The target is an ANTAR domain-containing protein from Streptomyces, and the sequence used here may cover just one of its domains.

Target sequence: MPVPLREGDRHHTTPADAAWPEIRTLAETLSAGRSRDADIMMWSAATTLSARDVQIFVAQCRAVGLEEAADQVITNAARRDTQAVLNIASALHDSEQYTDAGLLLSAAAQEE

The binder is an antibody Fv with a heavy chain (HC) and a light chain (LC), starting as: VH: QVQLQESGPGLVKPSETLSLTCTVSGFSLSFSVVHWVRQAPGKGLEWLGVITLLGLKHYNTPFTSRLTISVDTSKNQFSLKLSSVTAADTAVYYCARSQYSYFDHWGQGTLVTVSS VL: EIVLTQSPDFQSVTPKEKVTITCRASQSIGKDLHWYQQKPDQSPKLLIKHASRLVSGIPSRFSGSGSGTDFTLTINSLEAEDAATYYCQQQEERIITFGQGTKLEIK

Structure prediction before any mutation:
């Protein structure tokens, strides 16, 4: 399992450097202007990955400069059931992704 | 209600292509992913692969050269083709839905026998 | 690829006994380990998700624990209908692996 890149590393990495092929494909989709396809990918990541893998996906997106995609995956994940949201928040918190955990919980609270 | 149903021929000759269809209903393809899993008689569960709605495919390594998975969203159908089959490919084939990373619904399975 | 190794492969058990099945992952997977029950000639059935979360409708005699690499499924008072094969499962990215299975039979 590759080590997740911290946000500070994004100045020296590109989307082609992402460890996950799905993130590389997402970056290519975004750069081609295929926004509907990119939305489907971000929705799929948020709703079908495990909590740990959502955390890693978000971290990898930020590490390669896909900041808006990371935010969108988190806000998509906020629409899951309460236990899923708590599991993802815990994974984000345990990885010291505190701003991401805050974004998730804030977005989930607004779904009420 | 969520339903998955596998269908296809129960007997396939060696060296031919095994072809199966999984028909799904009762859930949004936008929120769920359907996988193929098989189980040889008396053996454990073996994951085969998955296709996302945009056609991204992930296959279990031993099958990368023989397996093709596809989806037809207008028909709510997933398809599996396994080429160049041998007796080792005799198994019950399942389609199963995942949402988080676990399979919460499974089809009833269909037995495919590879025999001369 | 993450390998899941179950123990034991097979166990003959007496009703009302406590039964413990283990699953060990070759790398840490956090709590992303799930358990299934499969009875003869049936599809697998999800029992426990995220290592310890019992699925709705599953009897409370089933429980799960663990995190990281070592996971346990426990049946606290075995009933005859619990004779089945049990599998653990994880997902890394989109790649799924199962343990080899643990078969429980009634003595």
């Amino acid at each position: 399992m590759p080590v997740p890149l911290r946000e500070g590393d994004r100045h020296h990495t590109t989307p082609a450097d992402a460890a996950w092929p799905e993130i590389r494909t997402l970056a290519e989709t975004l750069s081609a202007g295929r926004s509907r396809d990119a939305d489907i990918m971000m929705w799929s990541a948020a709703t079908t990955l495990s909590a740990r893998d959502v955390q890693i996906f978000v971290a990898q997106c930020r590490a390669v400069g896909l900041e808006e995609a990371a935010d969108q995956v988190i806000t998509n994940a906020a629409r899951r059931d309460t236990q899923a949201v708590l599991n993802i928040a815990s994974a984000l918190h345990d990885s010291e992704q505190y701003t991401d955990a805050g974004l998730l919980l804030s977005a989930a609270a607004q779904e009420e | 209600q969520v339903q998955l149903q596998e269908s296809g021929p129960g007997l396939v000759k060696p060296s031919e292509t095994l072809s199966l269809t999984c028909t799904v209903s009762g859930f949004s393809l936008s929120f769920s992913v359907v996988h193929w899993v098989r189980q040889a008689p008396g053996k454990g569960l073996e994951w085969l692969g998955v296709i996302t709605l945009l056609g991204l495919k992930h296959y279990n390594t031993p099958f990368t050269s023989r397996l093709t998975i596809s989806v037809d969203t207008s028909k709510n159908q997933f398809s599996l083709k396994l080429s160049s089959v041998t007796a080792a490919d005799t198994a019950v084939y399942y389609c199963a839905r995942s949402q988080y990373s676990y399979f919460d619904h499974w089809g009833q399975g269909t037995l495919v026998t590879v025999s001369s | 690829e993450i390998v899941l190794t179950q123990s034991p492969d097979f166990q003959s058990v007496t009703p009302k006994e406590k039964v413990t099945i283990t699953c060990r992952a070759s790398q840490s997977i956090g709590k992303d380990l799930h358990w299934y029950q499969q009875k003869p000639d049936q599809s697998p059935k999800l029992l426990i998700k995220h290592a310890s979360r019992l699925v709705s409708g599953i009897p409370s005699r089933f429980s799960g624990s663990g995190s990281g690499t070592d996971f346990t499924l426990t049946i606290n008072s075995l009933e005859a209908e619990d004779a089945a094969t049990y599998y653990c499962q994880q997902q890394e990215e989109r790649i799924i692996t199962f343990g080899q299975g643990t078969k429980l039979e009634i003595k």

The site is largely helical, taking in target residues between W20 and I56, including a short loop at L49 and S50, and a patch from R80 to N87. Numbering runs sequentially along each chain, and binder residues always carry HC or LC. Every structure here is a computed estimate, as is every gain, loss or lack of change; nothing is measured.

## Design 1: HC 100

Mutating Y to I at HC position 100 is predicted to be very damaging. The tyrosine lies against target R80 and A84 and hydrogen-bonds to the backbones of S50 and A84. With isoleucine, no reliable complex emerges; its branching near the backbone may suit this loop poorly. The starting design stays.

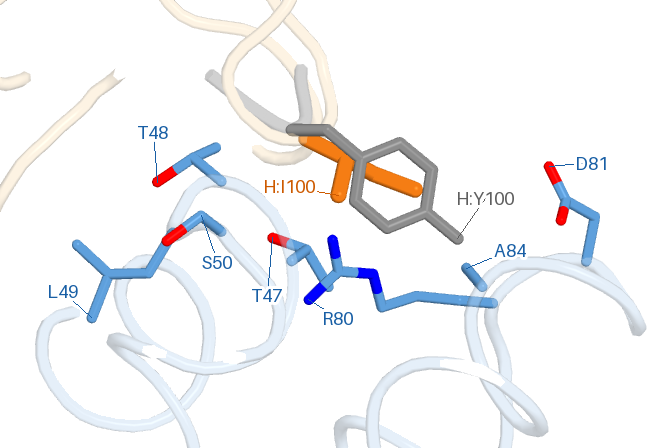
Y to I at HC position 100 near target S50, R80 and A84, with the old side chain gray, the new one orange and target residues blue. In every panel, a dashed line is a polar contact in that particular model; the discussion ignores those that don't recur across predictions.

## Design 2: LC 52 and 53

Together, S to R at LC position 52 and R to N at LC position 53 have a large positive predicted effect, and both are carried forward. LC 52 has no consistent target contact before or after, and LC 53 rests on target Q83 either way. Elsewhere, HC L56 gains packing on target E22, and HC Y100 on T47. The local contacts do not explain the gain, and neither mutation can be credited alone.

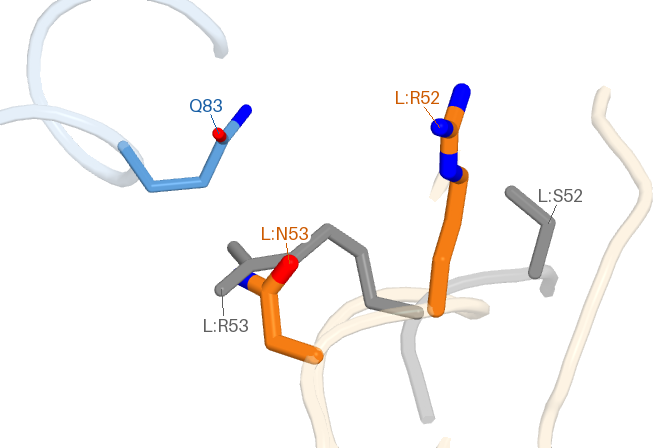
S to R at LC position 52 and R to N at LC position 53, with target Q83.

## Design 3: HC 53 and LC 31

L to P at HC position 53, with K to G at LC position 31, is predicted to be advantageous, making this the best design so far. The leucine only grazed target I40, whereas proline sits against S44. LC 31 remains at the fringe of target N87. Hydrogen bonds rearrange: HC H58 gains one to target E22 and LC D32 to N87, while those from LC D32 and LC Q91 to the backbones of target R52 and T48 go. Either mutation could be responsible.

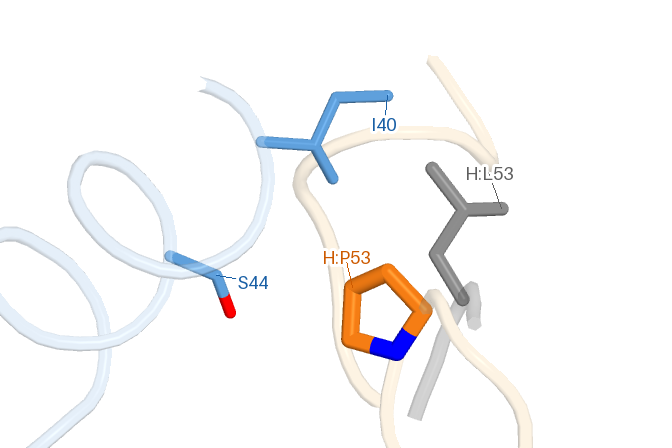
L to P at HC position 53, with target I40 and S44.

## Design 4: LC 31

G to S at LC position 31 is predicted to weaken binding, so glycine stays. Both residues merely brush target N87, but the hydrogen bonds from LC D32 to N87 and HC H58 to E22 disappear. Glycine may allow a backbone shape that positions its neighbour better.

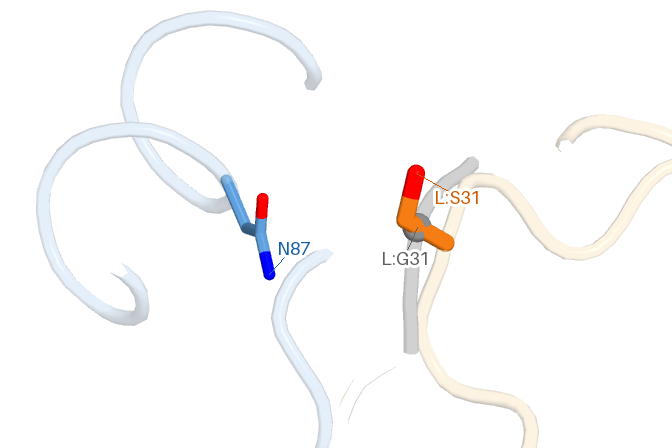
G to S at LC position 31, beside target N87.

## Design 5: LC 91 and 92

For Q to N at LC position 91 plus E to F at LC position 92, the predicted effect is strongly negative. In the best design so far, LC Q91 hydrogen-bonds with target S50, and LC E92 forms a salt bridge with target R52. The variant cannot be placed with confidence, though phenylalanine clearly lacks the charge for that bridge.

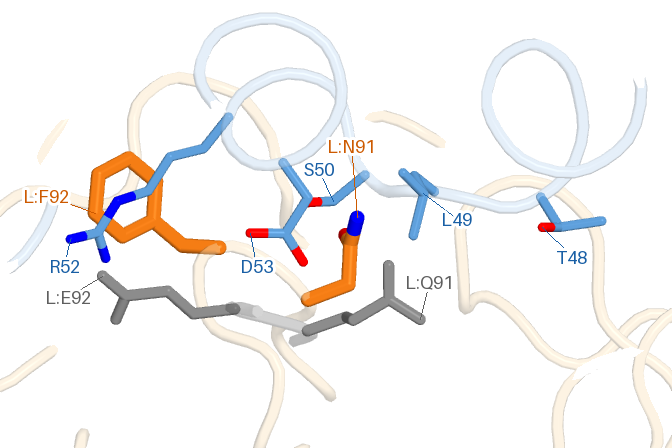
Q to N at LC position 91 and E to F at LC position 92, with target S50, R52 and D53.

## Design 6: LC 91

On its own, Q to N at LC position 91 is predicted to be damaging. The shorter amide touches target S50 but loses the hydrogen bonding, which suggests that reach matters. The penalty is smaller than in design 5, implying that phenylalanine adds harm of its own there.

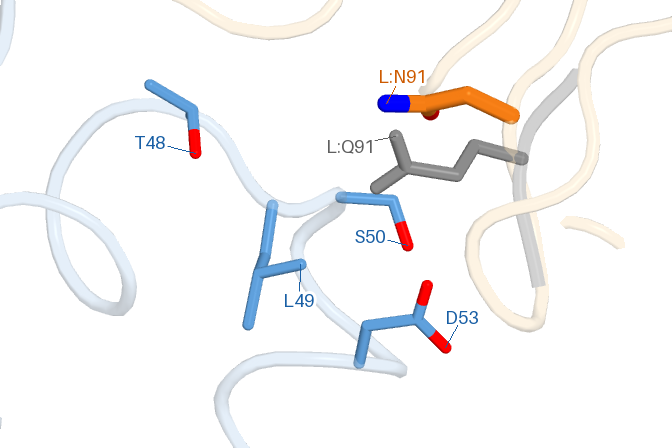
Q to N at LC position 91, near target S50 and D53.

## Design 7: HC 98

S to T at HC position 98 is predicted to be tolerated, with essentially no change. Either residue scarcely reaches target T48, so the extra methyl group seems to have little to do. Serine is retained.

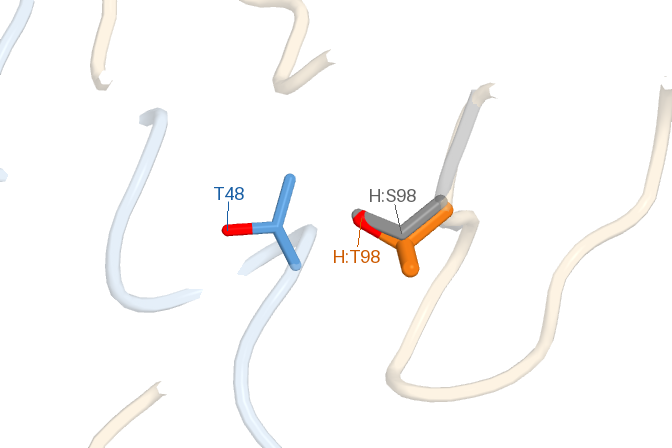
S to T at HC position 98, with target T48.

## Design 8: HC 100 and LC 94

Combining Y to D at HC position 100 with R to N at LC position 94 is predicted to weaken binding. Aspartate keeps the backbone hydrogen bond to target T47 and forms a salt bridge with R80, but sits near the like-charged D81. At LC 94, the salt bridge to target E22 becomes a hydrogen bond, and contacts with L49 and D53 vanish. Either cost could outweigh the new bridge, and neither mutation is kept.

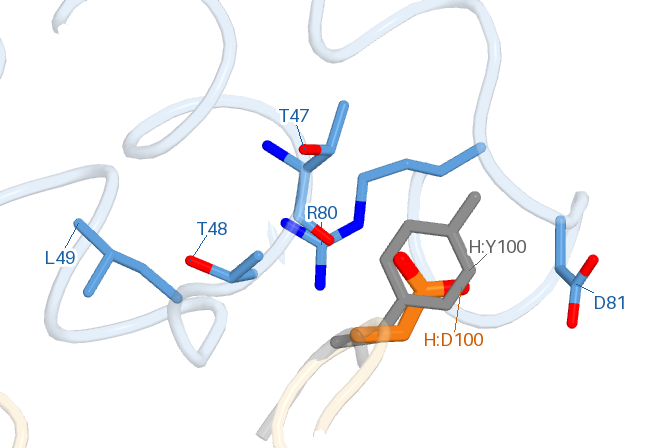
Y to D at HC position 100, with target T47, R80 and D81.

## Design 9: HC 100

Y to E at HC position 100 is predicted to strengthen binding and gives the best design so far. Glutamate still lies along target R80, and its backbone now hydrogen-bonds with T48 as well as T47. LC N53 also gains a hydrogen bond to target D81. No salt bridge to R80 is modelled, so the benefit may come from a better-seated backbone.

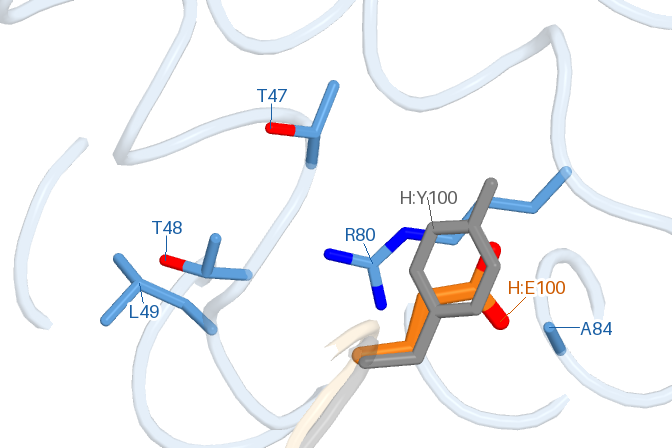
Y to E at HC position 100, with target T47, T48 and R80.

## Design 10: HC 53

The predicted effect of P to I at HC position 53 is about neutral. Proline contacts target I40 and S44, while isoleucine keeps only S44, and the nearby HC leucines lose some packing. Contact with S44, which the original leucine lacked, may be enough here. Proline stays.

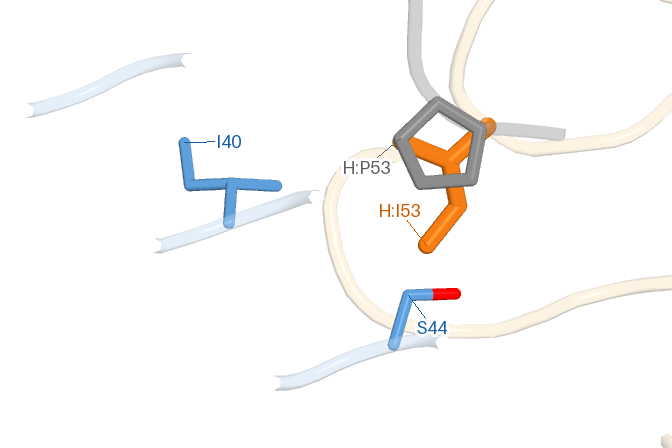
P to I at HC position 53, beside target I40 and S44.

## Design 11: HC 101 and LC 91

S to L at HC position 101 and Q to K at LC position 91 are together predicted to be highly damaging. Leucine lies against target L49 and S50 but loses serine's backbone hydrogen bond to T48. Lysine trades glutamine's bonds with target S50 and D53 for one to the T48 backbone. Both disturb the same stretch of target, and their shares cannot be separated.

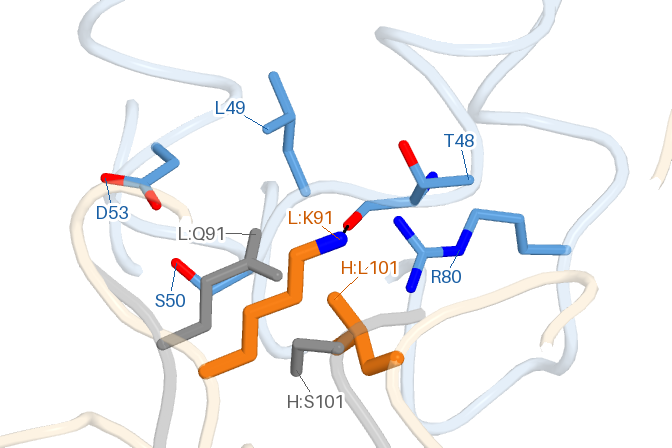
S to L at HC position 101 and Q to K at LC position 91, with target T48, L49, S50 and D53.

## Design 12: HC 54 and LC 92

Pairing L to N at HC position 54 with E to K at LC position 92 has a large negative predicted effect. Asparagine keeps leucine's contact with target M41 but loses D37. Lysine puts a positive charge beside target R52, where glutamate made a salt bridge. Repulsion and poorer packing plausibly both contribute.

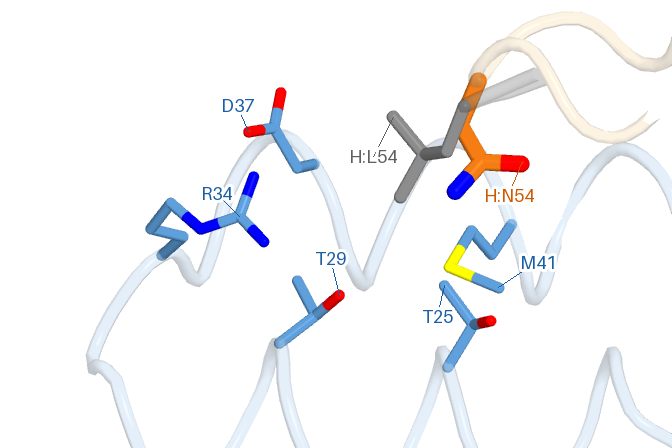
L to N at HC position 54, near target D37 and M41.

## Design 13: HC 101

S to N at HC position 101 is predicted to weaken binding. Asparagine adds contact with target L49 but gives up the backbone hydrogen bond to T48, and neighbouring HC E100 loses its bond to T47. Even a modestly larger side chain appears to displace the loop.

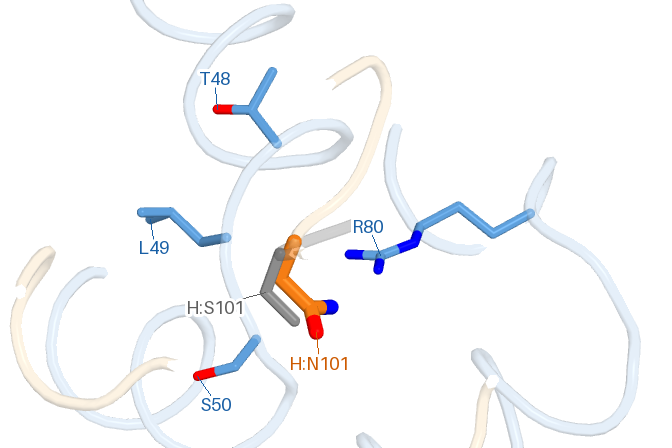
S to N at HC position 101, with target T48, L49 and S50.

## Design 14: HC 101

With S to F at HC position 101, the predicted effect is severely negative. Serine fits close against target T48 and S50, and the phenylalanine variant has no dependable bound arrangement. The ring is probably too bulky for that space.

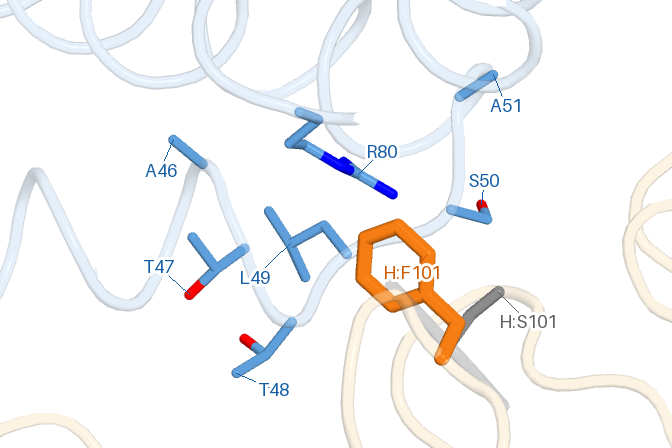
S to F at HC position 101, with target A46 through A51 and R80.

## Design 15: HC 100 and 101

E to Q at HC position 100, alongside S to I at HC position 101, is predicted to weaken binding greatly. Glutamine only skims target T47, R80 and D81, while isoleucine rests on T48, L49 and S50. Both positions lose their backbone hydrogen bonds, and the added packing apparently cannot compensate.

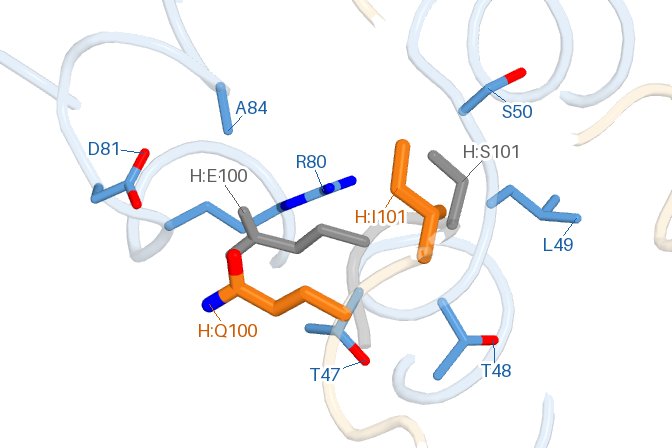
E to Q at HC position 100 and S to I at HC position 101, with target T47 through S50 and R80.

## Design 16: HC 100 and LC 32

E to L at HC position 100 with D to K at LC position 32 is predicted to be very damaging. The glutamate pairs its backbone with target T47 and T48, and the aspartate hydrogen-bonds to N87 and the A51 backbone. With both acids replaced, the modelled complex is too uncertain to show new contacts or assign a cause.

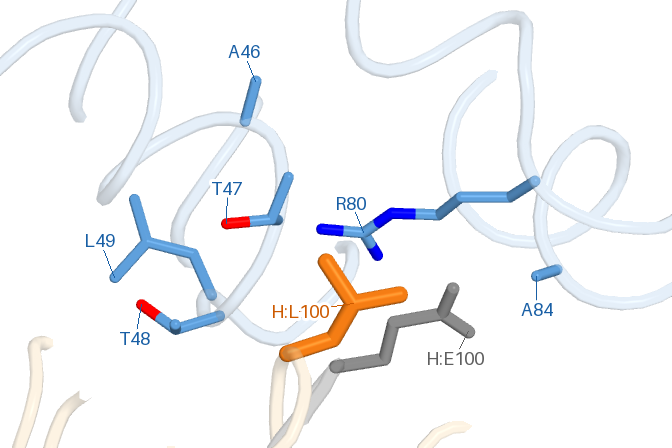
E to L at HC position 100, overlaid on the earlier design's pose, with target T47, T48 and R80.

## Design 17: HC 101

Alone, S to I at HC position 101 has a strongly negative predicted effect. Packing against target T48, L49 and S50 again comes without the backbone hydrogen bond, and HC P53 loses contact with I40 and S44. Isoleucine could therefore account for design 15 by itself, leaving the effect of that glutamine unresolved.

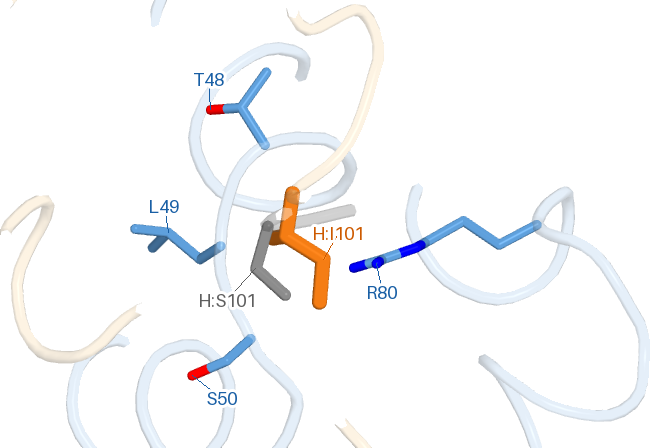
S to I at HC position 101, near target T48, L49 and S50.

## Design 18: HC 99 and LC 53

Q to T at HC position 99 plus N to H at LC position 53 is predicted to be damaging. Threonine hydrogen-bonds to the backbone of target T47, which glutamine hardly reached. Histidine, however, loses asparagine's hydrogen bond to target D81 and its contact with Q83, and HC H58 loses its bond to E22. These losses may outweigh the gain, though neither mutation is tested alone.

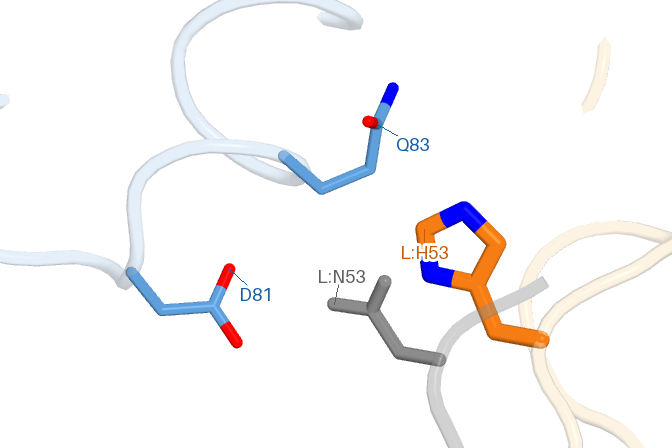
N to H at LC position 53, with target D81 and Q83.

## The overall best

Design 9 ranks highest, far above the start, and its interface is predicted with confidence. It carries L to P at HC position 53, Y to E at HC position 100, K to G at LC position 31, S to R at LC position 52 and R to N at LC position 53.

Its sequence: VH: QVQLQESGPGLVKPSETLSLTCTVSGFSLSFSVVHWVRQAPGKGLEWLGVITPLGLKHYNTPFTSRLTISVDTSKNQFSLKLSSVTAADTAVYYCARSQESYFDHWGQGTLVTVSS VL: EIVLTQSPDFQSVTPKEKVTITCRASQSIGGDLHWYQQKPDQSPKLLIKHARNLVSGIPSRFSGSGSGTDFTLTINSLEAEDAATYYCQQQEERIITFGQGTKLEIK

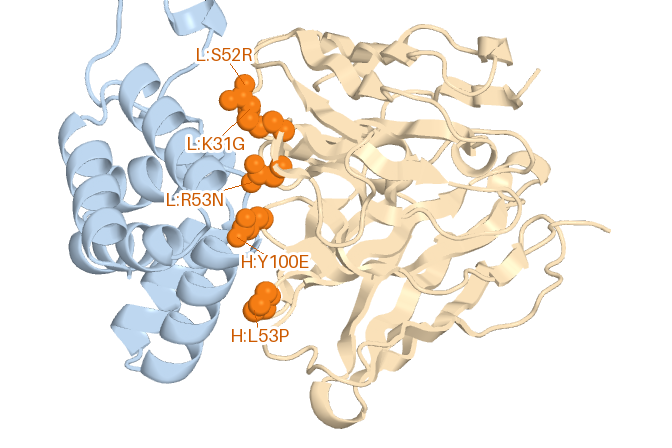
The whole final complex, with the target pale blue, the binder pale orange and side chains that differ from the start as orange spheres.

## What this target wants

The predictions favor close backbone pairing with target T47 and T48. That means a small serine at HC 101, where every larger residue tried fares worse, even when it adds packing. At HC 100 they prefer glutamate to tyrosine and disfavor the designs carrying isoleucine or leucine.

Around this centre, they favor polar side chains of suitable length and charge: LC Q91 at target S50 and D53, acidic LC E92 opposite target R52, and basic LC R94 opposite target E22. Glycine is preferred to serine at LC 31, next to the bond from LC D32 to target N87, and LC N53 supplies an amide for target D81. The evidence for LC 32, 53, 92 and 94 comes only from paired mutations.

Against the helices, the favored design uses nonpolar packing: HC P53 on target I40 and S44, with isoleucine tolerated, HC L54 on D37 and M41, and HC L56 on P21, E22 and T25. The predictions argue against crowding the target's T48 to S50 stretch, shortening LC Q91, or giving up the salt bridges to target E22 and R52.